Changing a minibinder against Nardonella inorganic pyrophosphatase

Target, inorganic pyrophosphatase from Nardonella: MNFKTLLPGIDIPNNIYVIVEIPVGNKFIKYEFSKKDNLIYVDRFLKSPIFYPFNYGYINKTLSLDGDELDVVIPINYELHIGSIIECKPIGILFMEDESGEDNKIIALPSDKISKEYININEINELNEDLLNKITFFFENYKILDKDKFSKIIKYENSYFSKCEIIKSIKRYNDKKNE

Starting binder: DKEYEEARKKMDYISSKIVKELDAVPESLRKTSLKNKKKRKKLYKQLDAAFERYRKANKVFEKVERKHLRKELAQ

Here is the predicted structure of the unmutated complex.
């Protein structure tokens, strides 16, 4: 897998490309791509007996404050293949922190080009409430059995703030690249 | 590559202005109170305009960056 030339999206900040690391329904395994050798590694086994209720990945050529790429939650029932790239529209952001500091997540859905199924969902408050509760439950609990680790949800915010964070993370990446 | 450096600096300028606009948003205007409804609508219009400026500028920059990367890979 070589993502060296992959742009963050096609119409940033309205459309993003998400590189999928963890498919929905994934059982206790946190996968992570290594850019050094272009391989997929098992990062760790989750101690909590919890499934991922969403597909999970990141936006290439972004830099979050924790030093990694900006993470994305894709809360759909279709199981996306590890290493696949899907065009998404951001609909909101989950502000979080963990033991390492700020740990925000973009919430995004497949773009209208990929599927018309989500054409009427453009904001977090238009998601199914049970689905939103599952996302909240997952992040509040997936580290609960890990000693000295925590995950704290601060708030959800709308698509405007997700687009803001996308732009900021791209700027951080470009600033560091040109140092 | 002079074209690339000028495009990069222009994109950095636009990005910095948008980030400053975003950081100027007061927390009290993010809430849905009736008191702030007019100010929230005006703010979202400003953000929409800022995002459109970014989108257009970024498309131009991506073209120049892609051309620059092709020159470097060909060497």
């Amino acid at each position: 897998m070589n993502f060296k030339t992959l742009l963050p999206g096609i119409d940033i900040p309205n459309n993003i490309y998400v590189i999928v690391e963890i498919p929905v329904g994934n059982k206790f395994i946190k996968y992570e791509f290594s850019k050094k050798d272009n391989l997929i590694y098992v990062d760790r086994f989750l101690k909590s007996p919890i499934f991922y209720p969403f597909n999970y990945g990141y936006i290439n050529k972004t830099l979050s404050l924790d030093g990694d790429e900006l993470d994305v939650v894709i809360p759909i029932n279709y199981e996306l293949h590890i290493g696949s790239i899907i065009e998404c529209k951001p609909i909101g952001i989950l502000f979080m922190e963990d033991e390492s500091g700020e740990d925000n997540k973009i919430i995004a859905l497949p773009s209208d080009k990929i599927s018309k199924e989500y054409i009427n969902i453009n904001e977090i408050n238009e998601l199914n409430e049970d689905l939103l509760n599952k996302i909240t439950f997952f992040f509040e609990n997936y580290k609960i059995l890990d000693k000295d680790k925590f995950s704290k949800i601060i708030k959800y915010e709308n698509s405007y703030f997700s687009k803001c964070e996308i732009i900021k993370s791209i700027k951080r990446y470009n600033d560091k690249k040109n140092e | 590559d002079k074209e690339y450096e000028e495009a990069r600096k222009k994109m950095d300028y636009i990005s910095s202005k948008i980030v400053k606009e975003l950081d100027a948003v007061p927390e009290s205007l993010r809430k849905t109170s009736l008191k702030n409804k007019k100010k929230r609508k005006k703010l979202y219009k400003q953000l929409d305009a800022a995002f459109e400026r970014y989108r257009k500028a970024n498309k131009v920059f991506e073209k120049v960056e892609r051309k620059h990367l092709r020159k470097e890979l060909a060497q």

All structures and binding outcomes here are computed predictions, not experimental measurements.

Mutant 1. Q: With the starting binder as the template, what do S16→D and E62→Q do together?

A: The pair is expected to enhance affinity, and this mutant becomes the template for further changes. In the binder's second helix, Q62 keeps the contact that E62 makes with target L7 and adds a hydrogen bond to the backbone of target G9. An amide can donate such a bond, which a charged carboxylate cannot. In the first helix, S16 has no lasting partner, while D16 just reaches target K171. Binder N58 also settles against target I12. The new hydrogen bond may help, but the two changes cannot be credited separately.

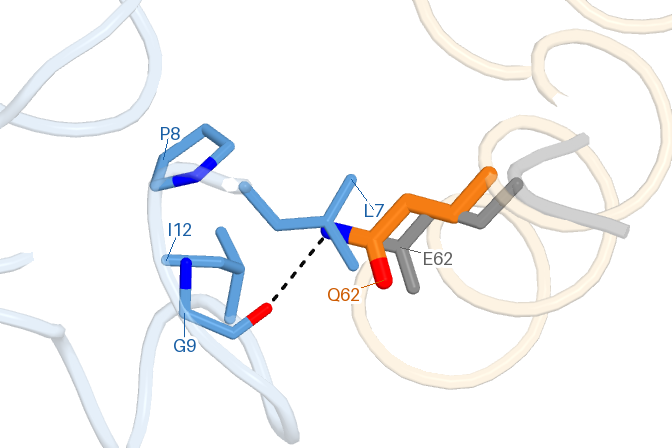
E62→Q near target L7, P8, G9 and I12, with the old side chain in gray, the new one in orange and target residues in blue. Only one of the repeated predictions is pictured each time, with dashes for its possible hydrogen bonds; the text counts only contacts that most of the models share.

Mutant 2. Q: What happens with K59→L in the binder's second helix?

A: Affinity is expected to stay about the same, and the template keeps K59. The lysine forms a salt bridge with target D11, whereas the uncharged leucine only grazes target I10. This bridge therefore seems dispensable, perhaps because surface charges can interact with water instead.

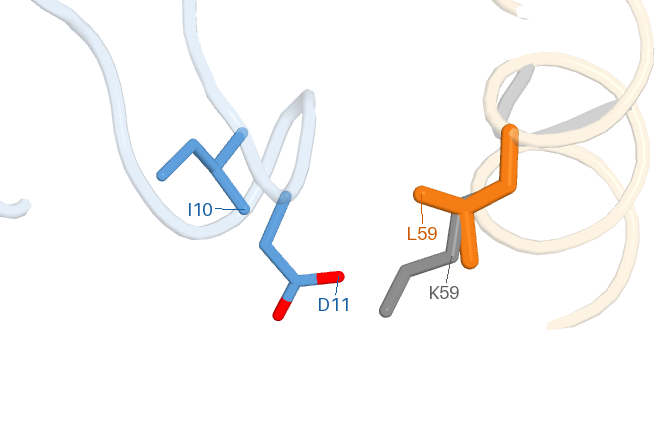
K59→L beside target I10 and D11.

Mutant 3. Q: How does the binder fare with Y54→L and F61→M, both in the second helix?

A: These changes are expected to reduce affinity sharply, so neither is kept. Y54 spans target P13 and I167, but the smaller leucine reaches only I167. F61 rests against target N174, which methionine hardly meets. Elsewhere, binder L73 gains contact with target T5, while binder Y4 loses its hydrogen bond to target N178. Broad aromatic rings probably cover this surface better than aliphatic side chains do, though either change could account for most of the loss.

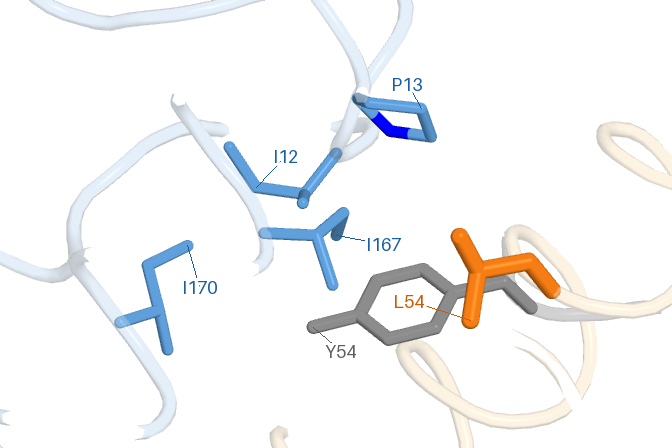
Y54→L among target I12, P13, I167 and I170.

Mutant 4. Q: What is the effect of V19→I in the binder's first helix?

A: No real shift in affinity is expected, and the template stands. Both side chains are branched and nonpolar, and both lie against target C164 and K168. Binder D12 and D16 gain salt bridges to target K171, while binder R8 loses one to target D175. The site appears to have room for the extra carbon without rewarding it.

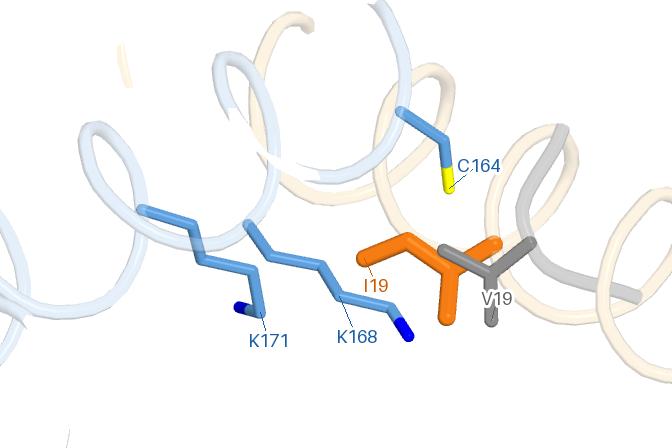
V19→I next to target C164, K168 and K171.

Mutant 5. Q: What follows from F51→W in the second helix?

A: Tryptophan is expected to reduce affinity, so F51 stays. The phenylalanine sits among target P13, Y160, K163 and I167, a patch of rings and nonpolar side-chain carbons. Tryptophan keeps the contacts with P13, Y160 and K163 but loses I167. The first helix also trades partners: binder D16 and D23 gain salt bridges, while Y4 and R8 lose their polar links to target N178 and D175. The larger ring system probably fits this patch less well.

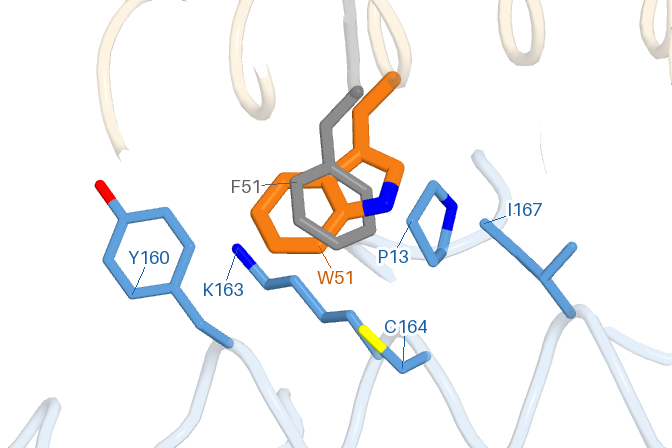
F51→W surrounded by target P13, Y160, K163, C164 and I167.

Mutant 6. Q: How does the charge reversal R66→E in the second helix turn out?

A: It is expected to leave affinity essentially unchanged and is not carried forward. Neither arginine nor glutamate makes a consistent contact with the target here, which may explain why the sign of the charge matters so little.

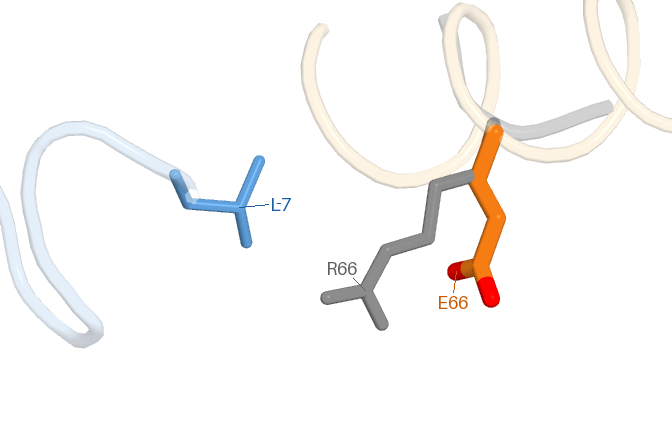
R66→E near target L7.

Mutant 7. Q: What does L22→Y in the first helix do?

A: Expected affinity is much as before, so the template retains leucine. L22 nestles against target Y160, F161 and C164. With tyrosine the binder shifts on the target, and the ring meets target C164, E165 and K168, with a hydrogen bond to E165. Binder S15 and D16 come against target K171, while binder Y4 and R8 lose their contacts with target N178. The gains and losses seem to balance.

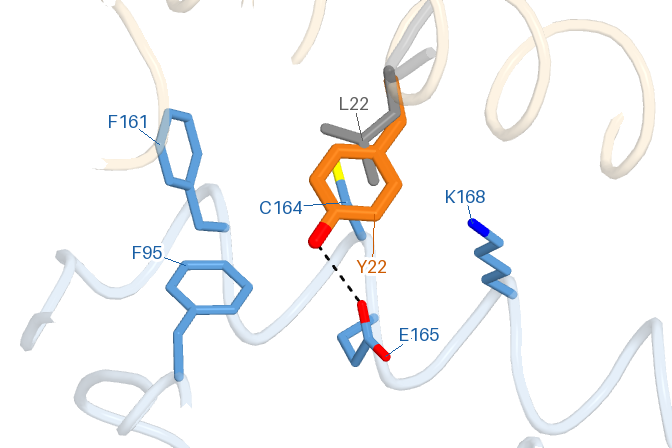
L22→Y with target F95, F161, C164, E165 and K168, the old binder superimposed on the new pose.

Mutant 8. Q: What comes of Q62→K in the second helix?

A: The change is expected to reduce affinity, and the template keeps Q62. Lysine still lies against target L7 but lacks the hydrogen bond to the backbone of target G9. Binder N58 also loses target I12, so the contacts gained in this region in mutant 1 disappear. Neither glutamate nor lysine makes the backbone bond, which suggests that the neutral amide has the reach and geometry suited to this loop.

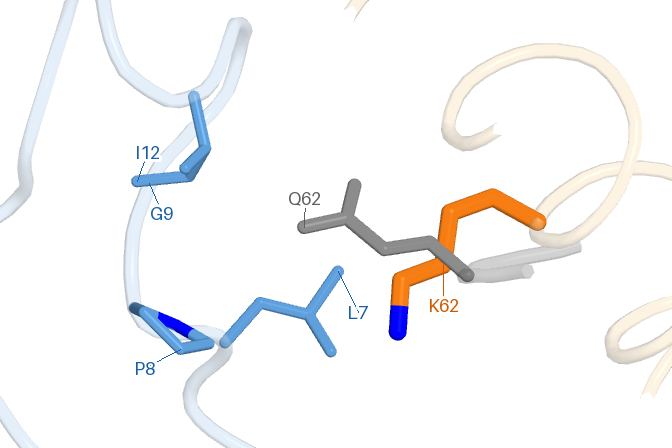
Q62→K beside target L7, P8, G9 and I12.

Mutant 9. Q: How does the design respond to Y13→P in the first helix?

A: Proline here is expected to enhance affinity, and the mutant becomes the new template. Neither residue has a stable contact with the target, so direct contacts do not explain the result. Elsewhere, binder R8 meets target N174, binder I18 meets target C164, and binder D12 forms a salt bridge with target K171, while binder E65 loses its bridge to target K177. Proline tends to bend or break helices and might alter how this one lies, but that is conjecture.

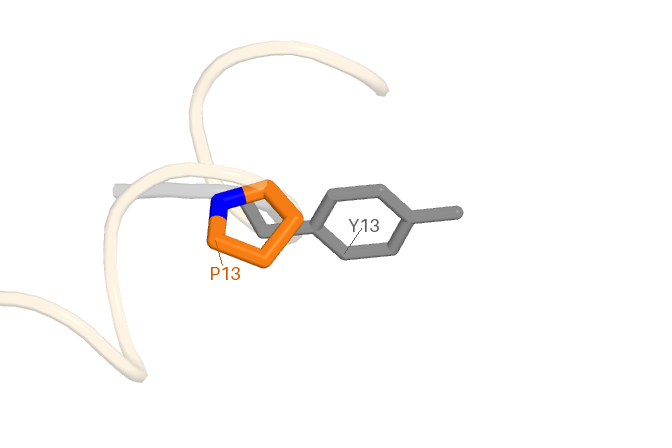
Y13→P, with no target residue close enough to be drawn.

Mutant 10. Q: What about S33→P, in the loop between the binder's helices?

A: Little difference in affinity is expected, and S33 remains. Neither serine nor proline engages the target consistently. Proline restricts the backbone, but any stiffening of this loop brings no evident benefit.

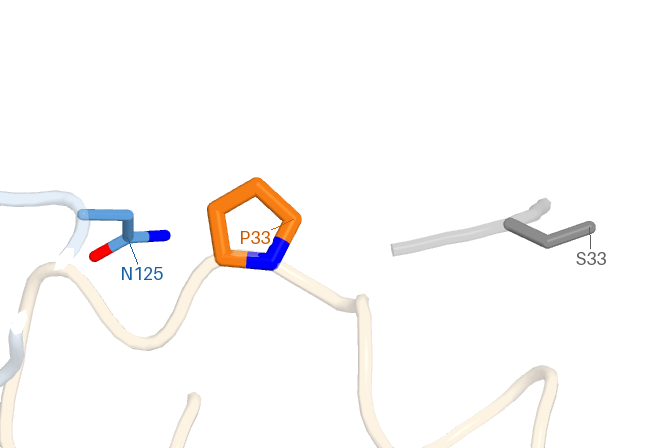
S33→P near target N125, with the old binder overlaid on the new pose.

Mutant 11. Q: What results from E5→D, near the start of the first helix?

A: Affinity is expected to hold steady, and the change is set aside. Both acidic side chains only brush target N178. Shortening the side chain by one carbon preserves its charge and has little contact to disturb.

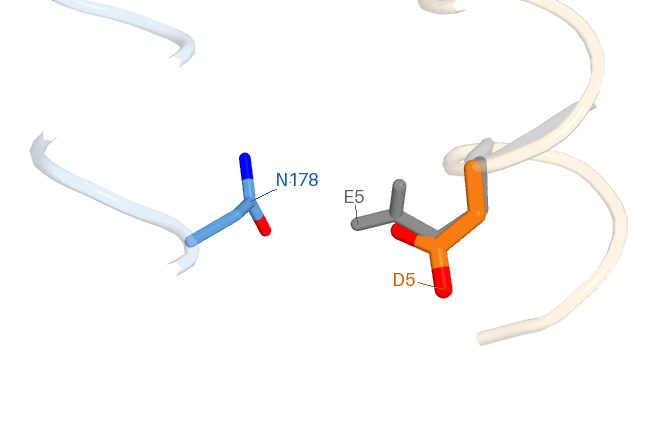
E5→D next to target N178.

Mutant 12. Q: What do V19→I in the first helix and R70→K in the second do in combination?

A: Together they are expected to have no appreciable effect on affinity, so neither is adopted. Isoleucine lies against target K168 just as valine does, and position 70 has no regular partner with either basic residue. Binder D23 gains a salt bridge to target K168 and binder L69 reaches target T5. Against this, binder I18 and F51 lose target C164, and binder N58 loses target I12.

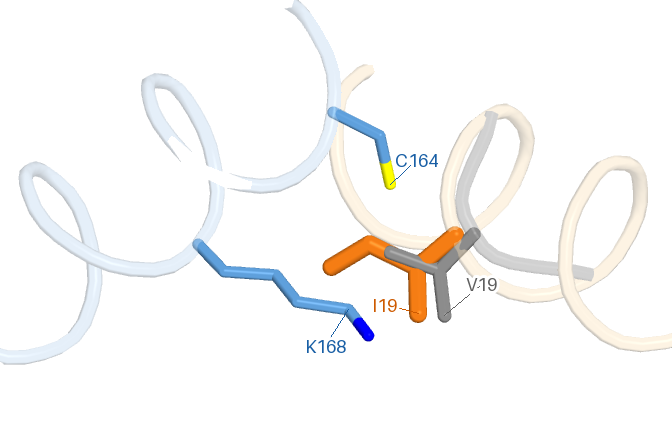
V19→I beside target C164 and K168.

Mutant 13. Q: What is the outcome of K45→R in the second helix?

A: The expected affinity is about level with the template's, which keeps K45. One positive side chain replaces another, and neither has a persistent contact with the target, so arginine's extra hydrogen-bonding capacity seems to go unused.

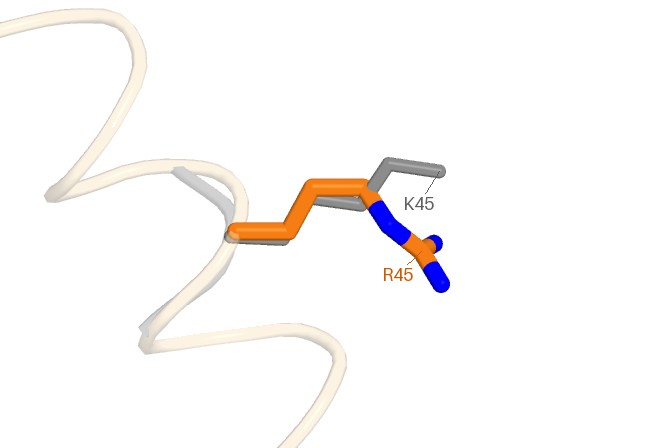
K45→R, with no target residue within drawing range.

Mutant 14. Q: How does V19→I behave by itself, now that the template carries P13?

A: It is expected neither to enhance nor to reduce affinity noticeably, and valine stays. Position 19 again contacts target K168 with either residue. Binder I18 picks up target I167 and binder D23 bridges to target K168, without a clear payoff. Taken with mutants 4 and 12, this suggests that valine and isoleucine are interchangeable here.

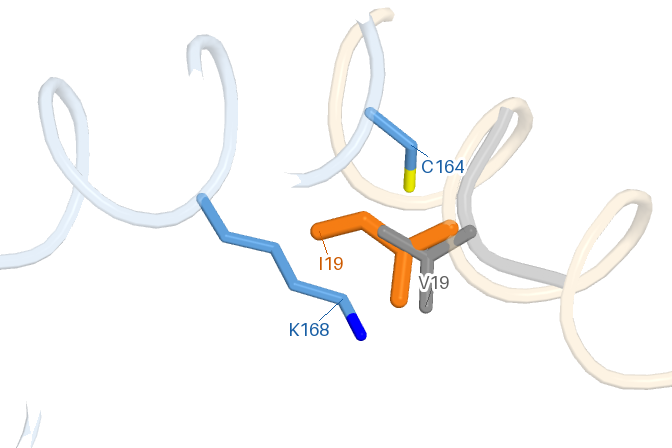
V19→I alongside target C164 and K168.

Mutant 15. Q: What happens when the second helix receives H68→Y?

A: Roughly the same affinity is expected, and H68 is retained. Histidine and tyrosine each make only glancing contact with target K177, so the larger ring apparently finds no more surface to cover.

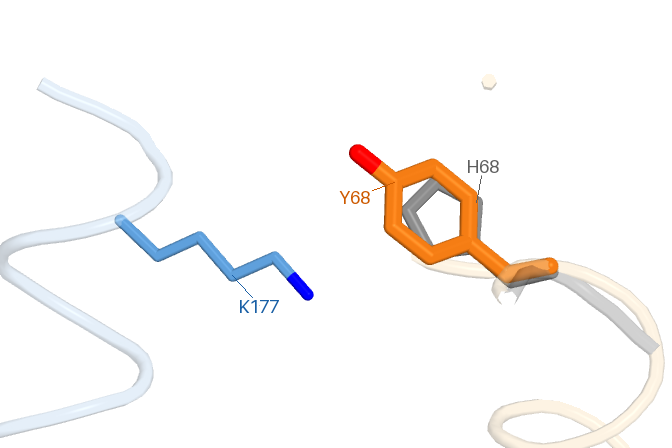
H68→Y near target K177.

Mutant 16. Q: How does Y44→F in the second helix affect binding?

A: Removing the hydroxyl is expected to leave affinity about where it is, and the template keeps tyrosine. Y44 hydrogen-bonds to target N158 and leans on target Y160. Phenylalanine gives up the bond but preserves the contact with Y160, so the hydroxyl appears to be optional.

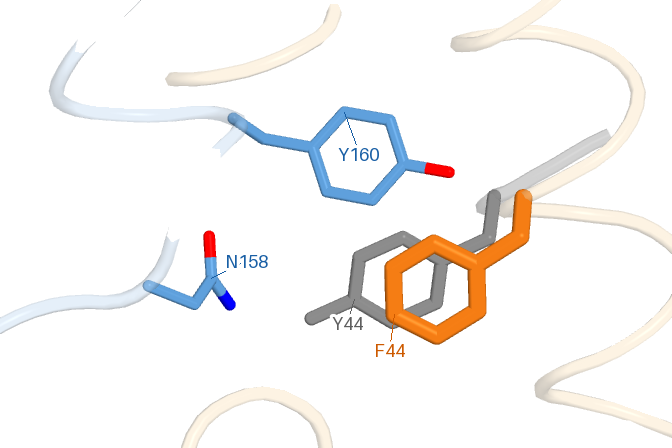
Y44→F with target N158 and Y160.

Mutant 17. Q: What does the charge reversal R8→E in the first helix bring?

A: Glutamate is expected to enhance affinity, and this mutant becomes the template. R8 lies against target N174 and N178 and forms a salt bridge with target D175. E8 replaces all of this with a hydrogen bond to N178. Binder Y4 now hydrogen-bonds to target K177 and binder S15 to target K171, while binder D12 loses its bridge to K171. An acid may suit this lysine-rich target helix despite D175, or the benefit may come from the rearranged neighboring contacts.

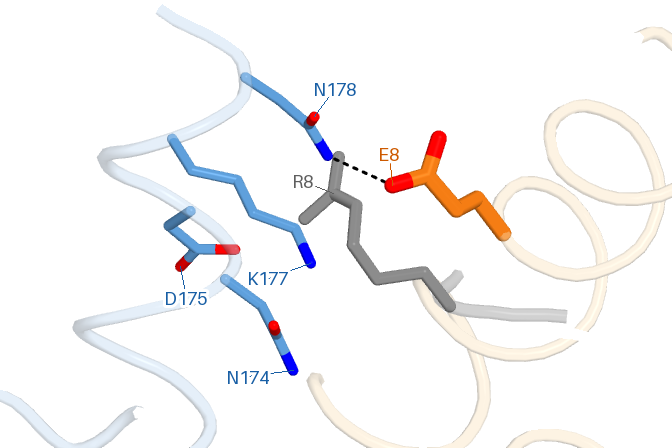
R8→E beside target N174, D175, K177 and N178.

The best design overall is mutant 17, which carries R8→E, Y13→P, S16→D and E62→Q. It is expected to bind much more strongly than the starting binder, and its interface is modelled with confidence.

Final binder: DKEYEEAEKKMDPISDKIVKELDAVPESLRKTSLKNKKKRKKLYKQLDAAFERYRKANKVFQKVERKHLRKELAQ

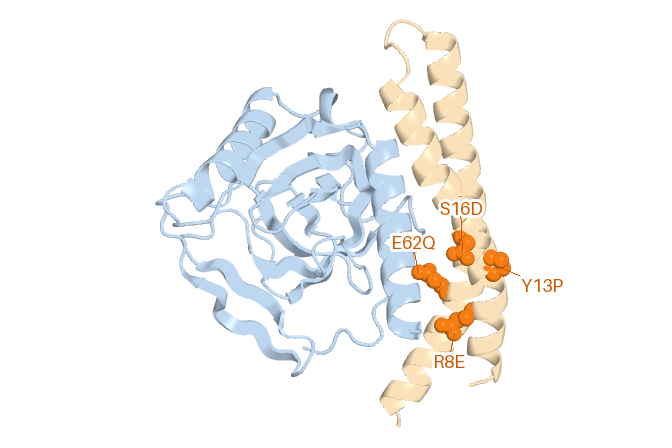
The whole final complex, with the target in pale blue, the binder in pale orange and the side chains that differ from the start as orange spheres.

Q: What does this target want from a binder?

A: The predictions favor nonpolar cover over the patch formed by target I12, P13, Y160, F161, C164 and I167. Binder F51 sits at its center, supported by L22, Y44, L47 and Y54. Position 51 prefers phenylalanine to tryptophan, and the aromatics at 54 and 61 are best not both traded for aliphatic residues. There is more freedom around the edge, with valine or isoleucine at 19, leucine or tyrosine at 22, and tyrosine or phenylalanine at 44.

Along the target loop containing L7 and G9, the predictions favor glutamine at binder position 62, where it bonds to the backbone, and argue against lysine. Along the target helix bearing K168, K171, K177 and N178, the best design offers acidic and hydroxyl-bearing side chains: Y4, E8, S15, D16 and D23. Of these, only E8 is tested as a single change. Salt bridges alone are a poor guide, since those of binder K59 and R8 can each be given up with no predicted loss of affinity. Changes at positions with little target contact mostly make no predicted difference, and P13 is a favorable exception that remains unexplained.